Scientist: The target is a pyridoxamine 5'-phosphate oxidase N-terminal domain-containing protein from Hanseniaspora, possibly just one domain of it.

Target sequence: MSSLNKSQFPDHLQYLLAESKYLHLATSNPETNVPSISMMHYLYISEDKTFLPEDNKLIVVLTPKHTTKFKNISKNKNVSVLLHDWMLSGKENPNEKNEQFSNLLKQLNQQELKRNISASISGEAFVLKDEKEIQYYQDYLQKQDPESMNYKCDSYAIIKIKITSVKTSDEKNNINVIE

The starting design, a 73-residue minibinder: SELAKLLEKVKAALIESRDDEEMAARLYSALRRYIKNFEARSAASGMSDEDERIIREMKDILRQVEKRHFDRN

This is the structural model for those sequences.
């Protein structure tokens, strides 16, 4: 039985999806089962914002068509996604390099994710083929990043990931499973 | 200018992030948000030619991070 048709993810997952700007995507070679991991920026699309009304909660990513992830997904829709807000060390940044970077982030008015939470998301990935659906998510991506030109390039594909289950670790290391 | 000083710090961070995907992702997120906010604040008054040039350089840095870390694999 799946909780994914319910309207609400836990607060820490909603925060992570809204505030993180990148994820790690795992795909598998369809012949060898060898996994591949890539870092991606993404959109989270709640069920009230999807192009198809029958779609539920989605992660939308953009990838060049020449990549391993594109080739893997084209023949194996099963993917995994990791979101987290971990600091590299998990403690204060003790060296000069880390302090200089932390100060830069403050000057850029970046509020870092600081809750030490993670989400492991299972999903099914589909390369978008319908021109109207492509245009819809291109417009969505363009609103979020008006300066990017990658969204309109023929060498890029848009992939929607239908979330099938989520396992989270909150700031107290409590495990929550949503399926 | 203060924006030019900020650009130099961003350039240094770009170099330091070359082999550090997490640092690169954090730089990307912060810089992207900063540019968006800067442009929003400047919409009514416009930007000087110098500020426009610096913002363009910052956007080029975002593209470099994308190509180096996000568009691989």
């Amino acid at each position: 039985m799946s909780s994914l048709n319910k309207s609400q993810f836990p607060d820490h997952l909603q925060y992570l999806l809204a505030e993180s700007k990148y994820l790690h995507l795992a795909t598998s070679n369809p012949e060898t089962n060898v996994p591949s991991i890539s870092m991606m920026h993404y959109l989270y699309i709640s069920e009230d914002k999807t192009f198809l009304p029958e779609d539920n909660k989605l992660i939308v990513v953009l990838t060049p068509k020449h990549t391993t992830k594109f080739k893997n997904i084209s023949k194996n829709k099963n993917v995994s996604v990791l979101l987290h807000d971990w600091m590299l060390s998990g403690k204060e940044n003790p060296n000069e390099k880390n302090e200089q970077f932390s100060n830069l982030l403050k000057q850029l008015n970046q509020q870092e994710l600081k809750r030490n939470i993670s989400a492991s998301i299972s999903g099914e990935a589909f390369v978008l083929k319908d021109e109207k659906e492509i245009q819809y998510y291109q417009d969505y991506l363009q609103k979020q990043d008006p300066e990017s030109m990658n969204y309109k390039c023929d060498s890029y594909a848009i992939i929607k990931i239908k979330i099938t289950s989520v396992k989270t670790s909150d700031e107290k290391n409590n495990i929550n499973v949503i399926e | 200018s203060e924006l030019a000083k900020l650009l130099e710090k961003v350039k240094a961070a770009l170099i330091e992030s070359r082999d550090d995907e997490e640092m690169a992702a954090r730089l990307y997120s912060a810089l992207r948000r900063y540019i968006k906010n800067f442009e929003a604040r400047s919409a009514a008054s416009g930007m000087s030619d110098e500020d426009e040039r610096i913002i363009r350089e910052m956007k080029d840095i975002l593209r470099q991070v994308e190509k180096r870390h996000f568009d691989r694999n």

What is the site like?

Colleague: It spans helices, strands and loops of the target, though the starting design has no reliable placement there. Every structure and binding effect we discuss comes from computation, not measurement.

Scientist: What does p.Asp51Asn do, in the binder's third helix?

Colleague: With the binder unplaced, Asp51 has no known partner. Predicted affinity is essentially unchanged. Removing this negative charge leaves the placement just as uncertain, and we keep the starting design.

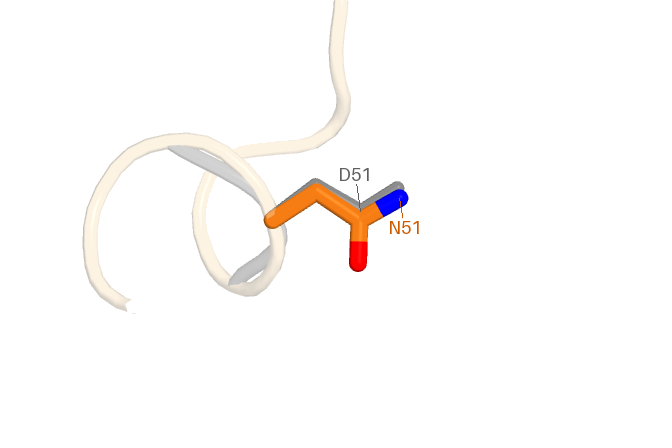
The p.Asp51Asn swap, with the old side chain gray and the new one orange; target residues are blue in close-ups, but none is near enough to appear here. Throughout, dashed lines are the polar contacts of just the one model drawn; the discussion ignores those that don't recur across predictions.

Scientist: And p.Leu31Phe, in the second helix?

Colleague: Leu31 has no assignable contacts either. This design is less likely to bind, by the model. It too lacks a dependable placement, so contacts can't explain why the larger ring fares worse.

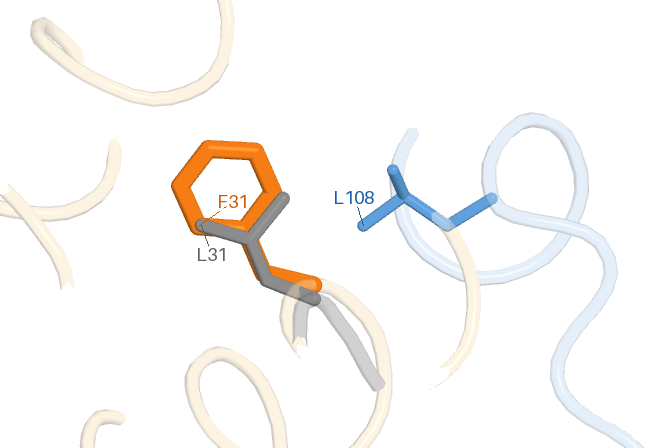
The p.Leu31Phe swap, with target Leu108.

Scientist: What about p.Ser29Gln, on the same helix?

Colleague: Ser29 likewise has no known partner. Predicted affinity increases greatly, and this becomes the running best. The binder now has a defined position, with Gln29 hydrogen bonding to the backbone of target Ser20 and resting against Ser20 and Tyr22. The longer side chain probably carries its amide to a backbone that serine can't reach.

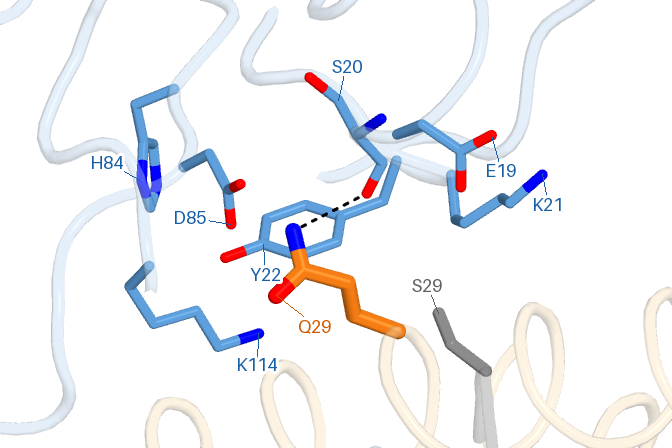
The p.Ser29Gln swap, with target residues including Ser20, Tyr22 and His84.

Scientist: How does p.Leu6Glu/p.Arg41Ala compare with that?

Colleague: Leu6, in the binder's first helix, lies against target Gln107 and Leu108, while Arg41, in the second, grazes target Gln110. The design is expected to be a much weaker binder, and its placement becomes uncertain. A charge beside Leu108 plausibly spoils a hydrophobic contact, but losing the arginine could also matter.

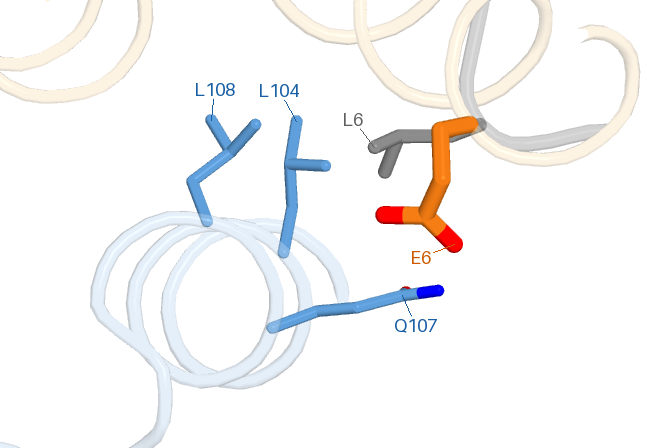
The p.Leu6Glu swap, laid onto the earlier pose, with target Leu104, Gln107 and Leu108.

Scientist: And p.Arg41Leu/p.Asp71Thr?

Colleague: Binder Arg41 has that light touch on target Gln110, and Asp71, in the binder's tail loop, sits against target Pro64. Predicted affinity decreases sharply, with no trustworthy pose. Both designs lacking Arg41 fare poorly, but each carries another swap, so its own role is unresolved.

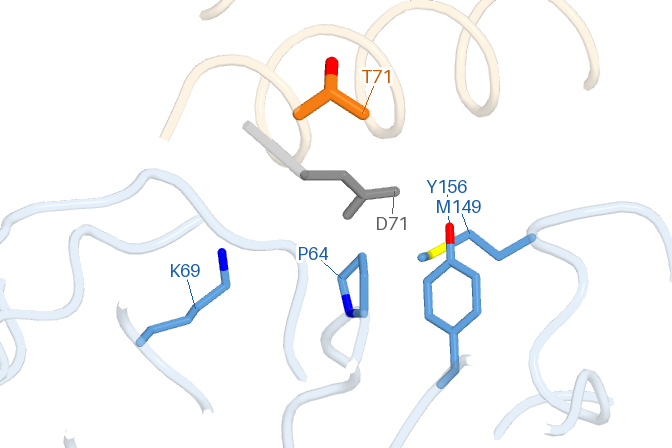
The p.Asp71Thr swap, laid onto the earlier pose, with target residues including Pro64 and Lys69.

Scientist: What happens with p.Lys36Glu?

Colleague: Lys36, in the binder's second helix, forms a salt bridge with target Glu19 but also sits near the positive target Lys21. The design is more likely to bind, by the model, and becomes the running best. Glu36 pairs with Lys21, while binder Ala25 loses contact with target Met39. Trading one salt bridge for another probably helps because the repulsion from Lys21 disappears.

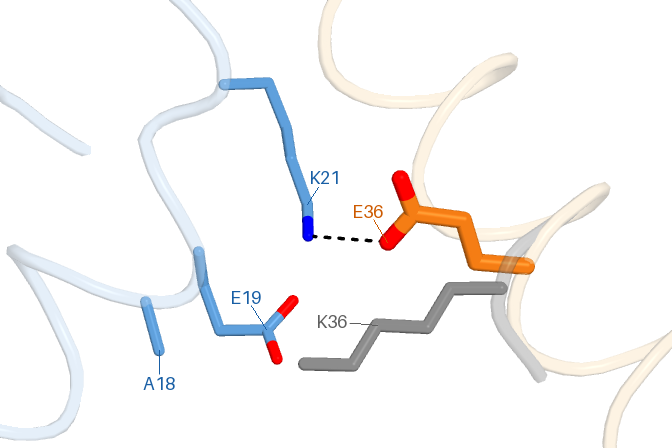
The p.Lys36Glu swap, with target Ala18, Glu19 and Lys21.

Scientist: How about p.Glu16Arg/p.Tyr28Arg?

Colleague: Glu16, in the binder's first helix, has no lasting target contact. Tyr28, in the second, leans on target Lys21 and Tyr22 and hydrogen bonds to target His41. The model makes this design far less likely to bind and can't place it reliably. Replacing an aromatic ring with a positive charge beside Lys21 is a plausible cause, though Arg16 may contribute.

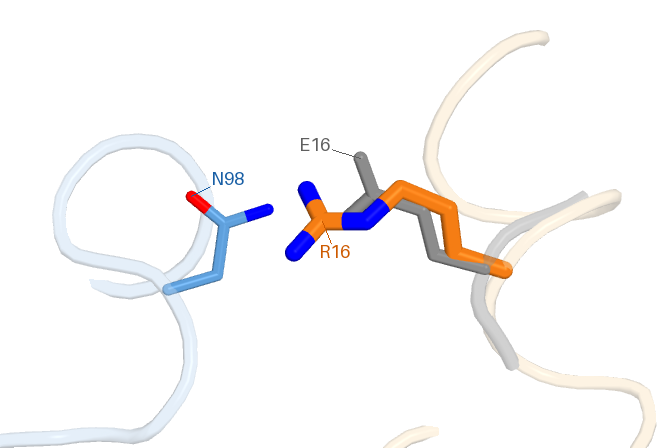
The p.Glu16Arg swap, laid onto the earlier pose, with target Asn98.

Scientist: What does p.Gln29His do?

Colleague: In the running best, Gln29 hydrogen bonds to the backbones of target Ser20 and His84 and nestles against Ser20 and Tyr22. Predicted affinity decreases by a wide margin. His29 keeps only the Tyr22 contact, and binder Arg33 loses its contacts with target Glu19 and Lys21 and its salt bridge with Asp85. Binder Ala25 and Arg63 gain contacts with target Met39 and Glu147, respectively, without making up for it. The rigid ring probably can't reproduce glutamine's hydrogen-bond geometry.

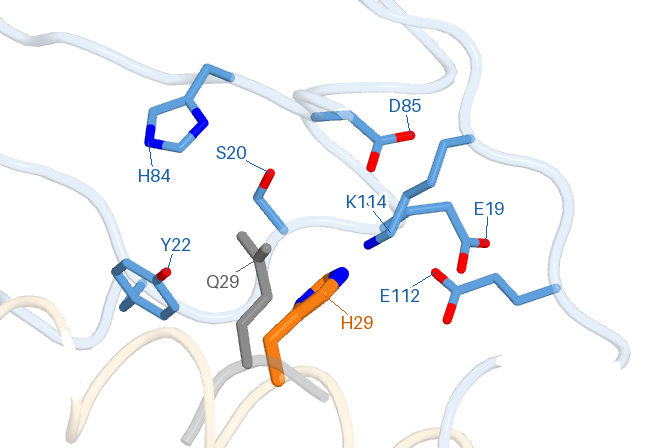
The p.Gln29His swap, with target residues including Ser20, Tyr22, His84 and Asp85.

Scientist: And p.Leu27Phe?

Colleague: Leu27, in the binder's second helix, rests against target Phe101. We get what is expected to be a weaker binder. Phe27 still meets Phe101, and binder Arg33 gains a hydrogen bond to target Asn109, but binder Arg26 loses contact with Phe101. The bulkier ring may disturb how its neighbors fit against that target helix.

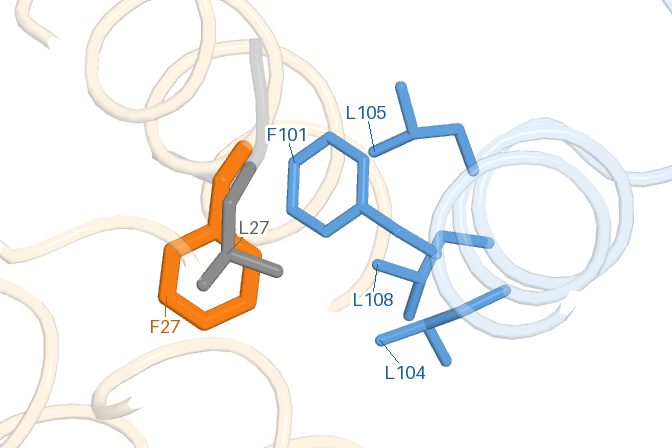
The p.Leu27Phe swap, with target Phe101, Leu104, Leu105 and Leu108.

Scientist: What about p.Gln29Asn?

Colleague: This replaces the same binder glutamine that bonds to the target's Ser20 and His84 backbones. By the model, the design is much less likely to bind, and its position is no longer clear. Asparagine keeps the amide but is one carbon shorter. Taken with serine and histidine, that suggests this spot needs both glutamine's reach and its flexibly placed amide.

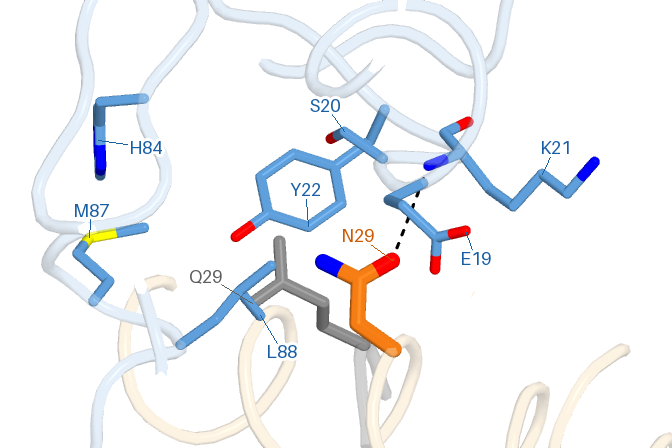
The p.Gln29Asn swap, with target residues including Ser20, Tyr22 and His84.

Scientist: How does p.Ala30Ser/p.Asn37Arg fare?

Colleague: Both are in the binder's second helix, where Ala30 touches target Leu108 and Asn37 has no consistent partner. Predicted affinity increases, making this the running best. Ser30 keeps the Leu108 contact and hydrogen bonds to target Asn109, as binder Arg33 now does too. Arg37 forms a salt bridge with target Glu19, the former partner of Lys36. Either swap could be responsible, since both add a suitable polar partner.

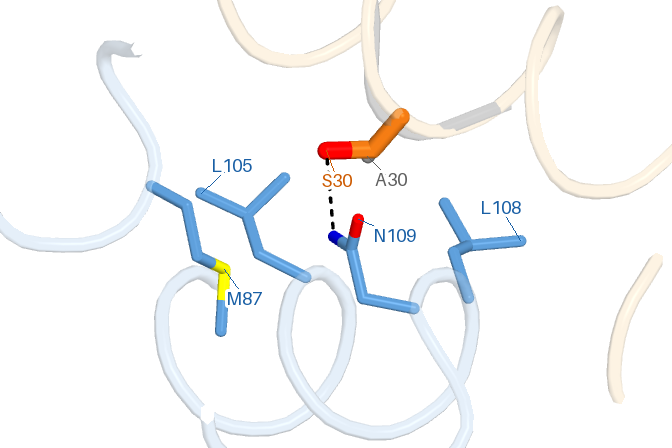
The p.Ala30Ser swap, with target Met87, Leu105, Leu108 and Asn109.

Scientist: And p.Ser30Leu/p.Arg63Pro?

Colleague: Binder Ser30 has those contacts with target Leu108 and Asn109, and Arg63, in the third helix, forms a salt bridge with target Glu147. A much weaker binder is expected. Leu30 touches target Leu88, Leu105, Leu108 and Asn109 but loses the hydrogen bond, and Pro63 meets Glu147 without pairing charges. Binder Arg32 gains a salt bridge with target Asp145, and binder Lys59 reaches Glu147, yet binder Arg26 loses target Trp86, Phe101 and Leu105. Leucine may crowd the interface, or proline may distort its helix; we can't separate the two.

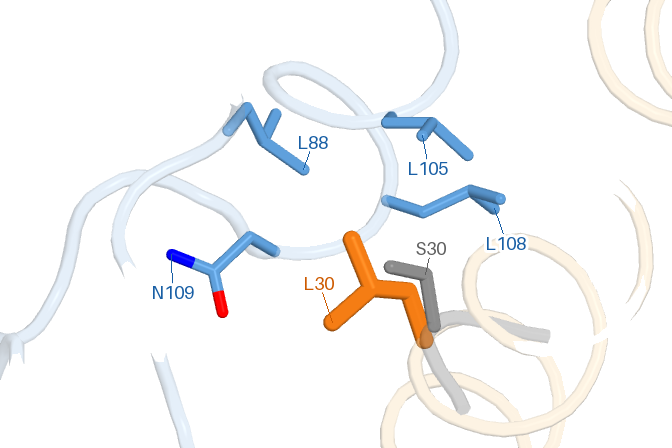
The p.Ser30Leu swap, with target Leu88, Leu105, Leu108 and Asn109.

Scientist: What happens with p.Glu21Ile/p.Tyr28Phe?

Colleague: In the binder's second helix, Glu21 touches target Met39, and Tyr28 lies against target Lys21 and Tyr22. Predicted affinity decreases. Both new side chains keep those contacts, but binder Phe70 loses target His41. Tyr28 has no hydrogen bond to His41 in the running best, so losing that bond isn't the explanation, and the contacts don't single out either swap.

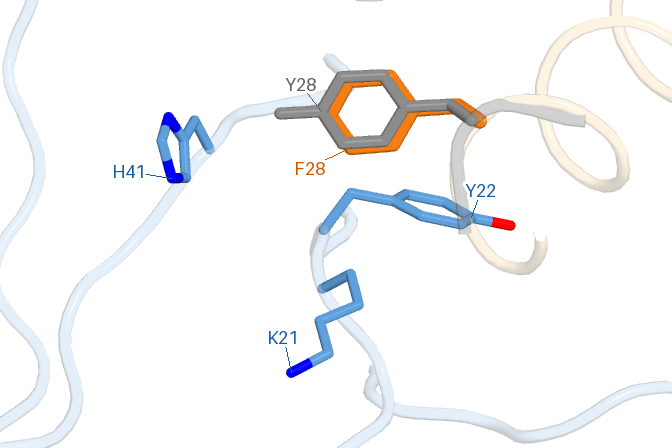
The p.Tyr28Phe swap, with target Lys21, Tyr22 and His41.

Scientist: How about p.Lys9Asp/p.Tyr28Asn?

Colleague: Lys9, in the binder's first helix, lies along target Leu104 and hydrogen bonds to Gln107, while binder Tyr28 rests on target Lys21 and Tyr22. This design is less likely to bind, by the model. Asp9 keeps Leu104 but loses the hydrogen bond, and Asn28 only brushes target His41. Binder Asp71 also loses a salt bridge with target Lys69. Both replacements may be too short to fill the original roles.

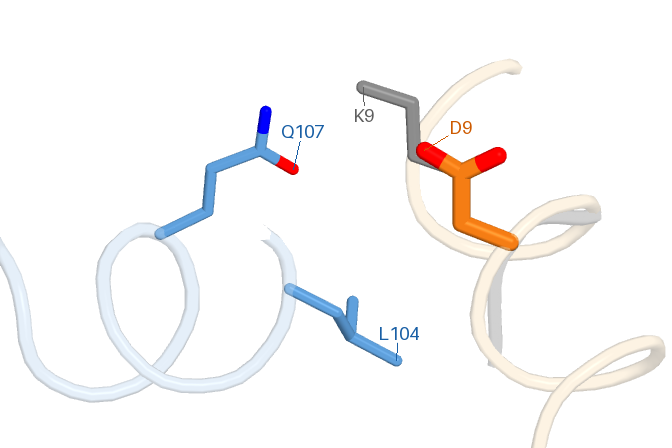
The p.Lys9Asp swap, with target Leu104 and Gln107.

Scientist: And p.Lys67Ala?

Colleague: Lys67, in the binder's third helix, makes no persistent target contact. Predicted affinity stays about level. Ala67 makes none either, so this side chain probably matters little to the interface. The running best stands.

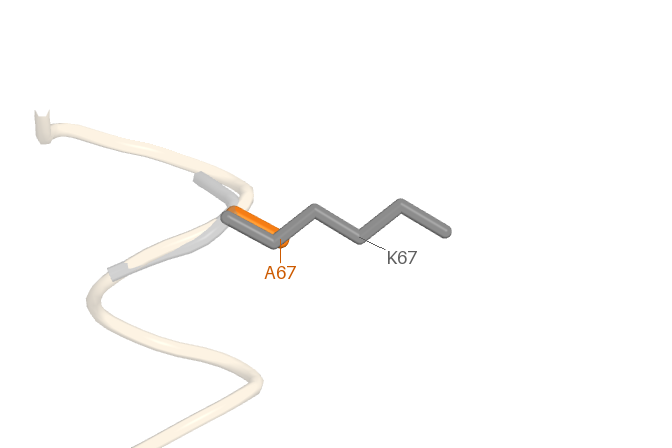
The p.Lys67Ala swap, with no target residue near enough to appear.

Scientist: Which design is best overall?

Colleague: The one carrying p.Ser29Gln/p.Ala30Ser/p.Lys36Glu/p.Asn37Arg. It is expected to be a far stronger binder than the start, and its interface is predicted with confidence.

Its sequence is: SELAKLLEKVKAALIESRDDEEMAARLYQSLRRYIERFEARSAASGMSDEDERIIREMKDILRQVEKRHFDRN

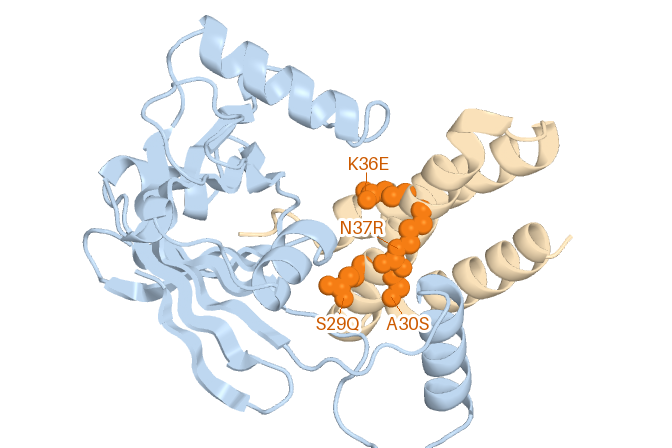
The final complex, with the target pale blue, the binder pale orange and side chains that differ from the start as orange spheres.

Scientist: So what does this target want from a binder?

Colleague: The predictions favor an interface centered on the binder's second helix. The clearest preference is glutamine at 29, reaching the backbones of target Ser20 and His84. Nearby they favor matched charges: binder Glu36 with target Lys21, Arg33 with target Glu19 and Asp85, and Arg37 with Glu19. A small polar serine at 30 suits target Asn109, though its benefit is only seen together with Arg37.

The target's hydrophobic Phe101, Leu104, Leu105 and Leu108 are covered by binder Leu6, Val10, Ala13, Met23, Leu27, Leu31 and Tyr34, with the long side chains of Lys9 and Arg26. Binder Tyr28 and Phe70 lie against target Tyr22, Arg63 pairs with target Glu147, and the tail's Asp71 bonds backbone to backbone with target Met39. Many of these roles rest on the modelled structure alone.

The predictions argue against serine, asparagine or histidine at 29, lysine at 36, and phenylalanine at 27 or, in the starting design, at 31. Less certainly, because the swaps come in pairs, they discourage a negative charge at 6 or 9, replacing Tyr28 or Arg41, bulk at 30 and proline in the third helix.